Mutations in an antibody Fv against Enterococcus acylphosphatase

The target is acylphosphatase from Enterococcus: MKMHLNVTGRVQGVGFRYTTYQIAIEIGLTGTVKNEDDGSVTIEAVGTKEQLDEFLEKLNKPKNSFARVDHIQQYEDPSITDFKQFKVVY

The starting Fv, numbered sequentially along each chain, is: VH: EVQLVESGGGLVQPGGSLRLSCAASGFTFSSYPMTWVRQAPGKGLEWVSVIFRDGGTSYADSVKGRFTISRHNSKNTLFLQMNSLRAEDTAVYYCARMEDPMGMDVWGQGTTVTVSS VL: DIQMTQSPSSLSASVGDRVTITCRASQSVYNFLNWYQQKPGKAPKLLIFAASNLQTGAPSRFSGSGSGTDFTLTISSLQPEDFATYYCQQNGVNDQITFGQGTKLEIK

Predicted structure:
């Protein structure tokens, strides 16, 4: 299952991409996480439905008290390439 | 070359007010959280305040209600309005840029505030 | 509120020594801990972010380790330019940013 996520809120400059990476590795997802110029974070994630559901639950509860997730826009995107690992894109 | 330059420090009496400025250059100022950190003579670093990209703020308990952080994004300037100043506010005040994950990766050289009778 | 305690408060060492400085948080700060170096009359410099990541431009002899409440900064072979005061800083808990009290590293 291949998912496109766009996360809005206070999610840049607060360790969110780093935390996203750690959650993805712990669950076993592959994909990418990237900051966007509009202040949002885009994630492309590949895994099972069960893995992606767990990922979404953890993503909504950032550990850094300054971080805040306001909304996660999500949709399945079959055009996402297969990844060998999970990467932070700069 | 990323630079931060503080100004507005000086000598002020207890109970007085002072406004510090921090001029930023060499980066997209509006995209970064910005912070103030102070250091009393011979003492360690003390965080004062942060302002985020979304305009949210947080303050150290020691300054809450007396100090106000703000930013003017189109002028690349960070401010600290300091009211009801006390002797213990005497310090060098640094502005710093916060980079993911909340590291203060660029600092100014500081401006000195002295609160004395 | 969270307390950040560094040990030792001061340290004397010789060029070439391995130096270890510790930082203890009164509650878990996860990996949201940074290390800074400050020389007299100068602004601090970021050395380590997120507990263990070396800042671009920092010498490879610096390393950080730990998570939760206990953190360590290590200098593998002390150089003359490393004599400074070192601070840890948490940024993830209680909507506060907190520095440790500092560790002054002096020439022996």
């Amino acid at each position: 299952m291949k998912m496109h996520l766009n996360v809005t809120g206070r999610v840049q400059g607060v360790g969110f991409r780093y935390t996203t990476y750690q959650i993805a590795i712990e669950i076993g997802l592959t994909g990418t996480v990237k900051n966007e110029d509009d202040g949002s974070v885009t994630i492309e994630a590949v895994g099972t439905k069960e893995q992606l559901d767990e990922f979404l639950e953890k993503l909504n509860k950032p550990k850094n008290s300054f971080a805040r997730v306001d909304h996660i826009q999500q949709y399945e995107d079959p055009s996402i390439t297969d990844f060998k690992q999970f990467k932070v894109v700069y | 070359e990323v630079q931060l330059v503080e100004s507005g420090g000086g000598l002020v009496q207890p109970g007085g007010s002072l406004r510090l400025s921090c001029a930023a250059s060499g980066f997209t100022f509006s995209s970064y959280p910005m912070t103030w950190v102070r250091q009393a003579p011979g003492k360690g670093l003390e965080w004062v305040s942060v302002i985020f990209r979304d305009g949210g703020t947080s303050y150290a308990d020691s300054v809450k209600g007396r100090f106000t952080i703000s930013r003017h994004n189109s002028k690349n300037t960070l401010f600290l309005q300091m009211n009801s100043l006390r002797a213990e506010d005497t310090a060098v005040y640094y502005c710093a840029r916060m980079e993911d994950p909340m590291g203060m990766d660029v600092w100014g050289q500081g401006t000195t505030v002295t609160v004395s009778s | 509120d969270i307390q950040m305690t560094q040990s030792p408060s001061s340290l004397s060492a010789s060029v070439g020594d391995r130096v270890t400085i510790t930082c203890r948080a009164s509650q878990s700060v996860y990996n949201f801990l940074n290390w800074y170096q400050q020389k007299p009359g100068k602004a601090p410099k970021l050395l380590i972010f997120a507990a263990s990541n070396l800042q671009t431009g920092a010498p490879s002899r610096f390393s950080g380790s730990g998570s939760g409440t206990d953190f360590t900064l290590t200098i593998s072979s002390l150089q003359p330019e490393d004599f400074a005061t070192y601070y840890c800083q948490q940024n993830g808990v209680n909507d506060q940013i907190t520095f440790g009290q500092g560790t002054k590293l002096e020439i022996k």

All structures and outcomes here are computed predictions, and none has been tested by experiment.

The first variant is heavy-chain Arg53Ile, and predicted affinity increases over the starting design. In CDR-H2, the arginine hydrogen-bonds to target Gln12 and the backbone of target Asp37, and rests against target Gly39. Isoleucine simply packs against Gln12. A compact nonpolar side chain may suit this spot better than a long, charged one that is costly to order and desolvate. This variant becomes the parent.

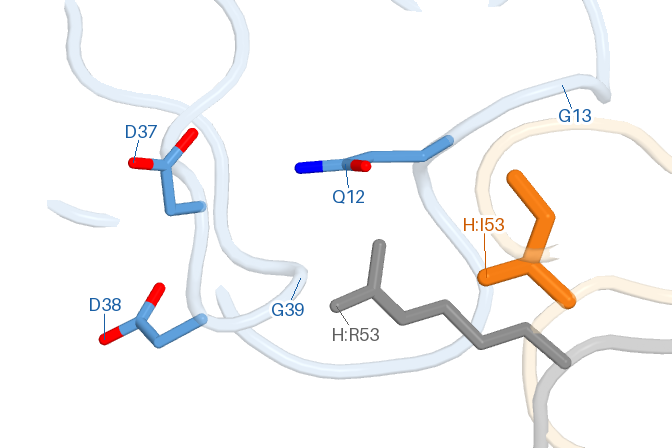
Heavy-chain Arg53Ile, with the old side chain in gray, the new one in orange, and target residues including Gln12, Asp37 and Gly39 in blue. These views use one predicted model apiece and draw its polar contacts as dashes; the description keeps to bonds found in a majority of the models.

With heavy-chain Pro101Leu/light-chain Asn31Asp, the modelled interaction gets stronger. The leucine in CDR-H3 lies against target Tyr18, as the proline does. In CDR-L1, the asparagine only grazes target Tyr18 and Gln22, whereas aspartate hydrogen-bonds to both helix residues and packs against the tyrosine. Light-chain Asn53 loses its own bond to Tyr18, and heavy-chain Asp100 now bonds to target Gly15 through its backbone instead of its side chain. The new aspartate's bonds are a plausible source of the gain, though the leucine may contribute. Both mutations are carried forward.

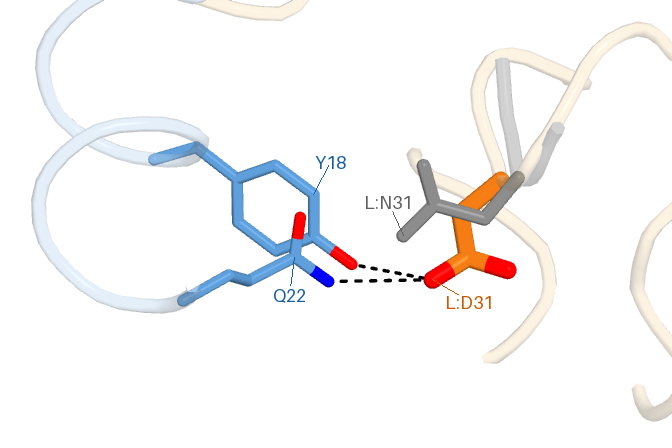
Light-chain Asn31Asp beside target Tyr18 and Gln22.

Light-chain Asn94Ser/Gln96Ile decreases predicted affinity. In CDR-L3, position 94 keeps its backbone hydrogen bond to target Ser65, and position 96 stays at the fringe of target Phe66. These contacts do not explain the loss, and the parent is kept.

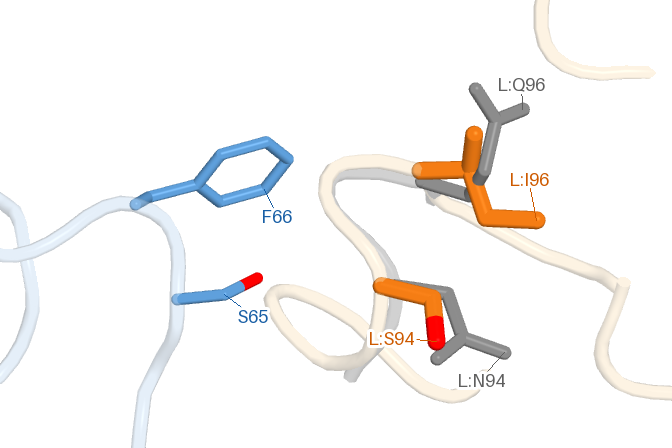
Light-chain Asn94Ser/Gln96Ile with target Ser65 and Phe66.

Heavy-chain Ser58Tyr/light-chain Phe32Ser leaves predicted affinity about the same. Heavy-chain Ser58 scarcely reaches target Phe66, while tyrosine packs against both Phe66 and target Arg10 and hydrogen-bonds to the arginine. Removing the light-chain ring, however, gives up packing on target Lys63 and Asn64, and light-chain Asn94 loses its bond to target Ser65. A gain on one chain may offset a loss on the other. Neither mutation is retained.

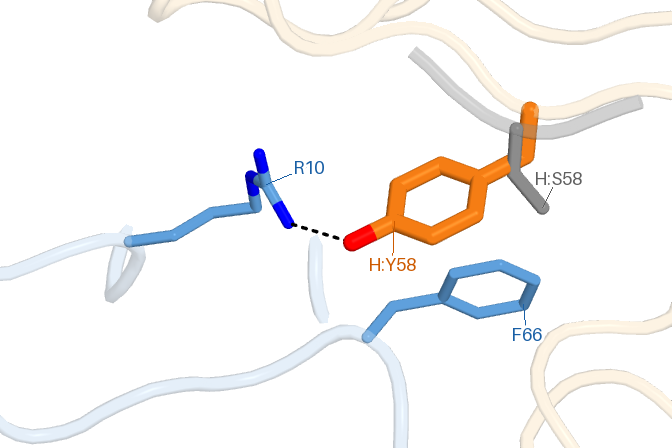
Heavy-chain Ser58Tyr with target Arg10 and Phe66.

Next comes heavy-chain Asp100Gln, and the modelled interaction gets weaker. This CDR-H3 aspartate forms a salt bridge with target Arg17 and hydrogen-bonds to the target backbone at Gly13 and Gly15. Glutamine holds no lasting contact. The site appears to prefer a short, negatively charged side chain that can engage the loop backbone and the arginine together, so the parent stands.

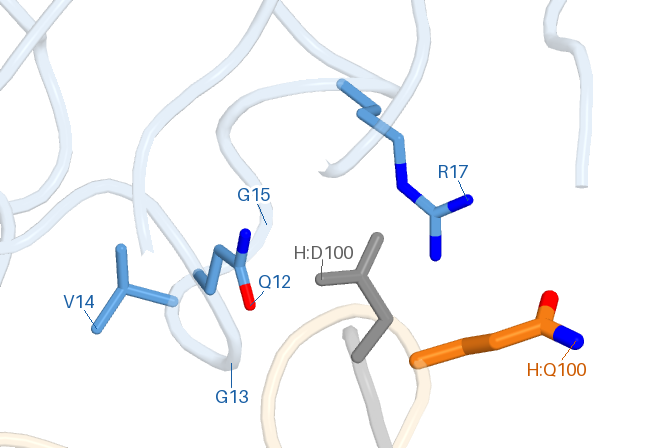
Heavy-chain Asp100Gln with target Gly13, Val14, Gly15 and Arg17.

For light-chain Gly92His/Gln96Trp, predicted affinity decreases sharply. Histidine preserves the glycine's backbone pairing with target Ser65 and adds contacts, including packing and a hydrogen bond at target Lys63. Tryptophan, like glutamine, only brushes target Phe66. Meanwhile, light-chain Asn91 and Asn94 lose their backbone bonds to target Asn64 and Ser65, which suggests that the added bulk shifts CDR-L3. The pair is dropped.

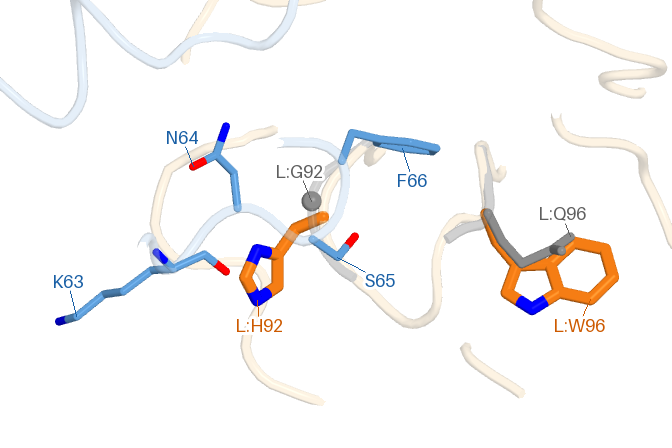
Light-chain Gly92His/Gln96Trp along the target loop from Lys63 to Phe66.

Heavy-chain Ile53Thr/Gly56Asn makes the modelled interaction much weaker. The smaller, more polar threonine gives up most of the isoleucine's contact with target Gln12. Asparagine packs against target Arg10, which the glycine hardly reaches. Lost nonpolar packing could be responsible, as could strain from replacing a glycine in the CDR-H2 loop. The parent is unchanged.

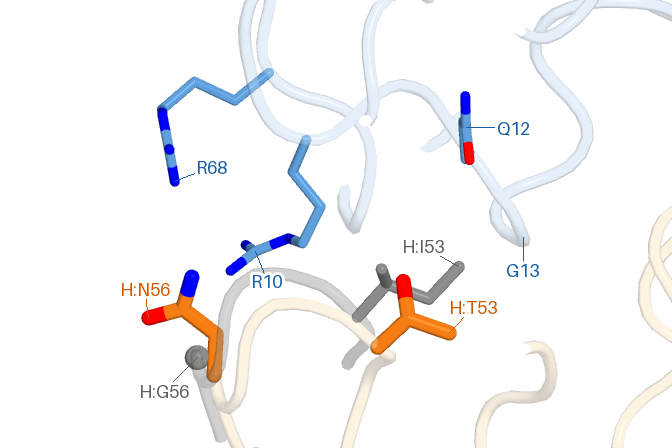
Heavy-chain Ile53Thr/Gly56Asn with target Arg10, Gln12 and Arg68.

In heavy-chain Gly56Glu/light-chain Tyr30Met, predicted affinity decreases greatly. Glutamate gains salt bridges with target Arg10 and Arg68, but heavy-chain Asp54 loses its bridges to the same residues, so the new acid seems merely to displace the existing one. Methionine takes over the tyrosine's packing on target Lys63, while light-chain Phe32 loses contact with that lysine. Either mutation could account for the loss, and neither is kept.

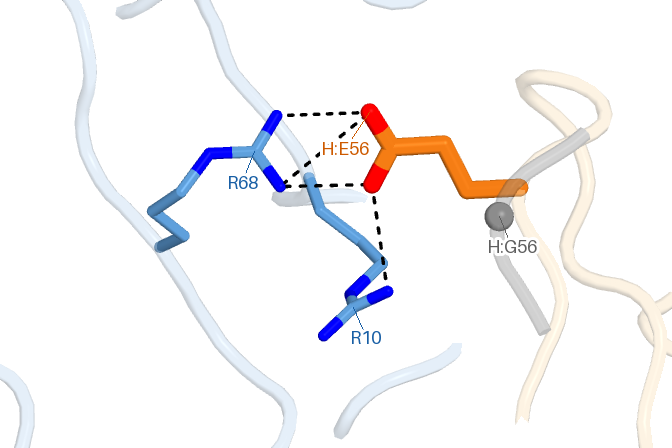
Heavy-chain Gly56Glu with target Arg10 and Arg68.

With heavy-chain Ile53Lys/Ser58Ile, the modelled interaction gets weaker. Lysine exchanges packing on target Gln12 for a hydrogen bond. The new isoleucine settles against target Phe66, but heavy-chain Met102 leaves that ring and picks up target Gly15, and light-chain Asn94 loses its bond to target Ser65. A penalty for a long cation at heavy-chain position 53 would agree with the arginine result, though the rearrangement around Phe66 may also matter. The parent stays.

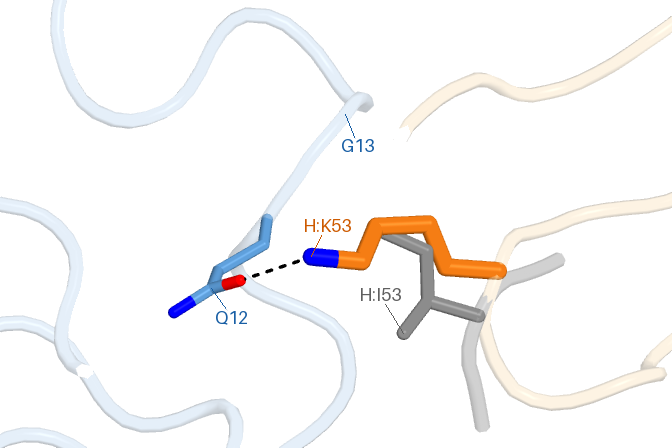
Heavy-chain Ile53Lys beside target Gln12 and Gly13.

Heavy-chain Phe52Ile brings a large decrease in predicted affinity. The CDR-H2 phenylalanine packs against target Arg10, Val14 and Phe66, linking separate stretches of the target. The variant cannot be placed reliably on the target, so its contacts are unknown. A smaller, branched side chain probably cannot cover the surface that the flat ring spans. Phenylalanine is retained.

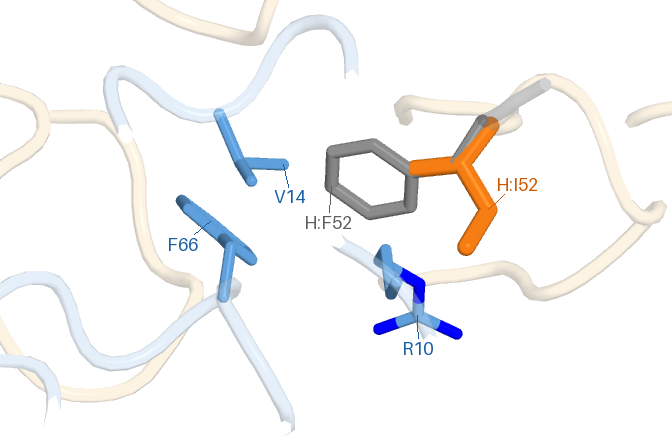
Heavy-chain Phe52Ile, laid onto the parent's pose, with target Arg10, Val14 and Phe66.

Heavy-chain Leu101Asn/Met102Gly weakens the modelled interaction. The leucine's packing on target Tyr18 gives way to a glancing contact between asparagine and target Gly15, and glycine offers nothing in place of the methionine's packing on target Val14 and Phe66. Heavy-chain Asp100 gains a hydrogen bond to target Asn35, apparently too little to repay the lost hydrophobic surface. The variant is set aside.

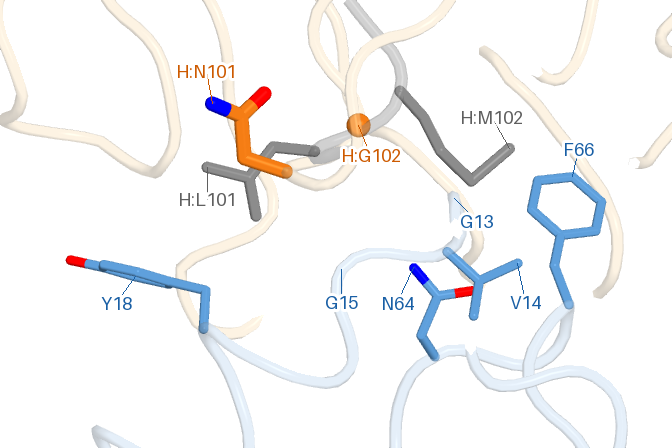
Heavy-chain Leu101Asn/Met102Gly with target Val14, Gly15, Tyr18 and Phe66.

For heavy-chain Phe29Ile/light-chain Asp95Asn, predicted affinity increases. Heavy-chain position 29, in CDR-H1, has no persistent target contact with either side chain, so any effect there is presumably indirect. Light-chain position 95 keeps its backbone bond to target Ser65 and trades a side-chain hydrogen bond for packing on Ser65 and target Phe66. A neutral amide may sit more easily than a carboxylate beside that ring, although neither mutation is tested alone. Both enter the parent.

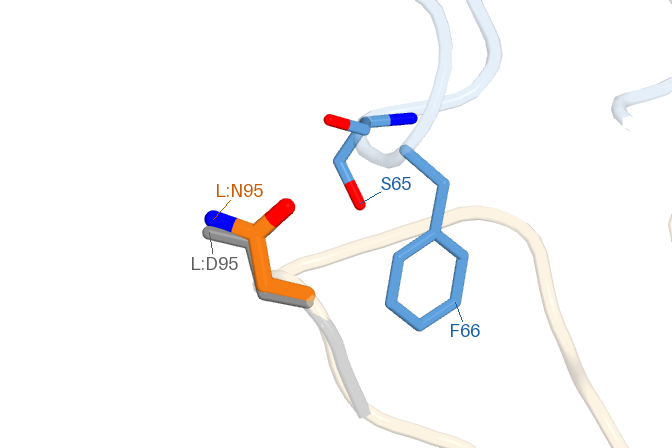
Light-chain Asp95Asn with target Ser65 and Phe66.

Light-chain Gly92Phe makes the modelled interaction weaker. The backbone bonds to target Ser65 survive, and the new ring packs against target Lys63 and Asn64. However, light-chain Phe32 loses those same contacts, and light-chain Asn95 no longer packs on Ser65. The two rings seem to compete for one surface, and glycine is kept.

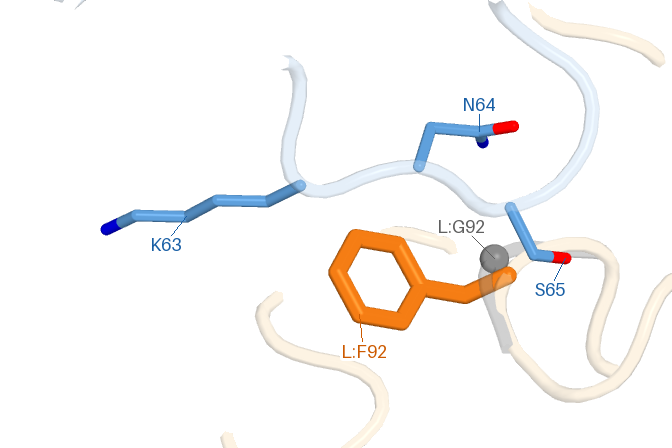
Light-chain Gly92Phe with target Lys63, Asn64 and Ser65.

Light-chain Asp31Asn/Asn95Asp restores two starting residues, and predicted affinity decreases. Position 31 loses its hydrogen bonds to target Tyr18 and Gln22 and now only skims them. Position 95 retains its backbone bond to target Ser65 and its contact with target Phe66, but stops packing on the serine. This suggests that at least one of the earlier light-chain mutations is useful, without showing which. The parent keeps both.

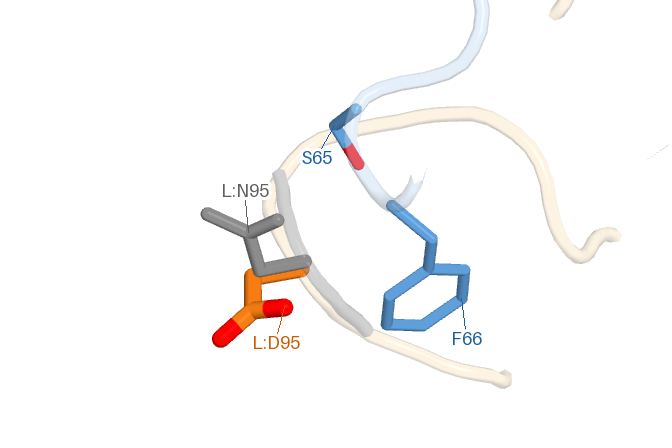
Light-chain Asn95Asp with target Ser65 and Phe66.

With heavy-chain Phe52Tyr/Asp100Leu, the modelled interaction gets much weaker. Tyrosine adds a hydroxyl to the ring that sits against target Arg10, Val14 and Phe66, and leucine removes the charge that pairs with target Arg17. No dependable binding geometry emerges for the variant. Losing the acid probably hurts, as it appears to with glutamine, while the hydroxyl's own effect remains unresolved. Neither mutation is adopted.

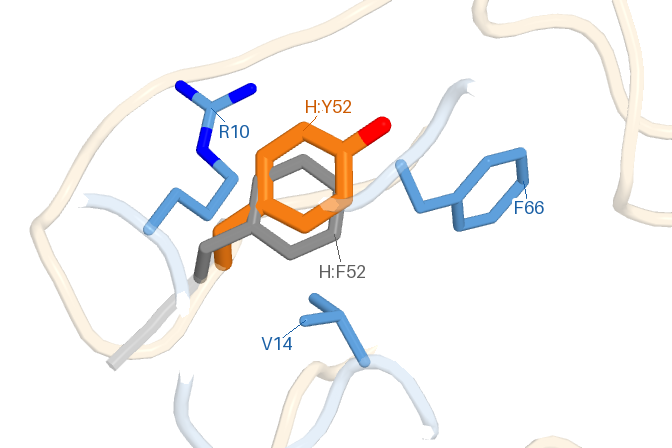
Heavy-chain Phe52Tyr with target Arg10, Val14 and Phe66.

Heavy-chain Gly56Ala/light-chain Asn91Asp decreases predicted affinity steeply. Local contacts change little: alanine remains marginal to target Arg10, and aspartate keeps the backbone bond to target Asn64. Elsewhere, heavy-chain Asp54 loses its salt bridge with target Arg68. Heavy-chain Leu101 moves from target Tyr18 to target Val14, which heavy-chain Met102 releases, and heavy-chain Asp100 gains bonds to the target backbone at Val14 and Gly15. Either the lost glycine or the added charge may disturb how the loops sit. The parent is kept.

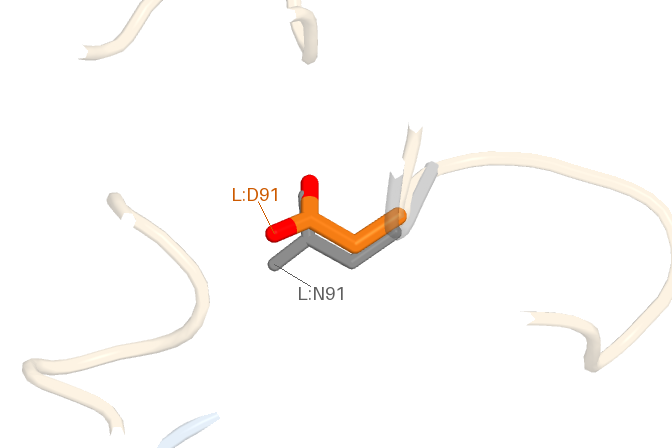
Light-chain Asn91Asp, with no target residue near enough to be drawn.

The best design overall carries heavy-chain Phe29Ile/Arg53Ile/Pro101Leu and light-chain Asn31Asp/Asp95Asn. Its predicted affinity is far higher than that of the starting Fv, and its interface is modelled with confidence. Its sequence is: VH: EVQLVESGGGLVQPGGSLRLSCAASGFTISSYPMTWVRQAPGKGLEWVSVIFIDGGTSYADSVKGRFTISRHNSKNTLFLQMNSLRAEDTAVYYCARMEDLMGMDVWGQGTTVTVSS VL: DIQMTQSPSSLSASVGDRVTITCRASQSVYDFLNWYQQKPGKAPKLLIFAASNLQTGAPSRFSGSGSGTDFTLTISSLQPEDFATYYCQQNGVNNQITFGQGTKLEIK

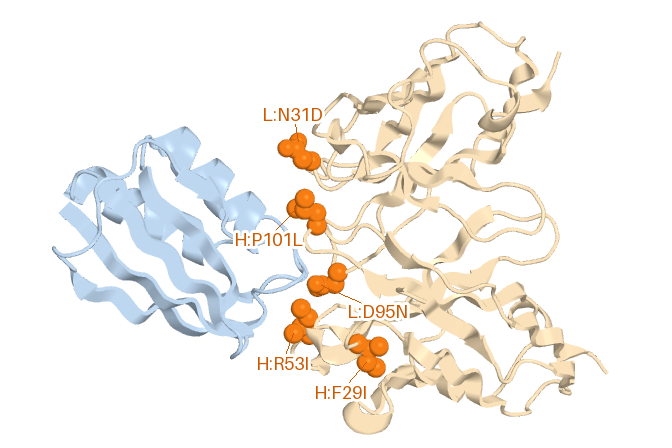
The final complex, with the target in pale blue, the Fv in pale orange and the side chains that differ from the start as orange spheres.

On the heavy chain, the predictions favor a hydrophobic center flanked by acids. Phe52 and Met102 cover target Val14 and Phe66, while nonpolar Ile53 and Leu101 meet target Gln12 and Tyr18, respectively. Heavy-chain Asp54 pairs with target Arg10 and Arg68, and heavy-chain Asp100 with target Arg17. The evidence is most direct for Phe52, Ile53 and Asp100, whose positions are each tested alone.

On the light chain, they favor Asp31 as a hydrogen-bond acceptor for target Tyr18 and Gln22, the ring of Phe32 against target Lys63 and Asn64, and a neutral Asn95 beside target Ser65 and Phe66, though these preferences rest on paired mutations. CDR-L3 holds target Asn64 and Ser65 largely through its backbone and fares best with glycine at position 92.

The predictions argue against removing the ring at heavy-chain position 52 or the charge at heavy-chain position 100, and against stripping the hydrophobic side chains from CDR-H3. They also disfavor a long cation at heavy-chain position 53 and bulk at light-chain position 92. Every variant that replaces heavy-chain Gly56 has much lower predicted affinity, although each carries a second mutation. New contacts tend to bring no predicted gain here when neighboring residues give up their own.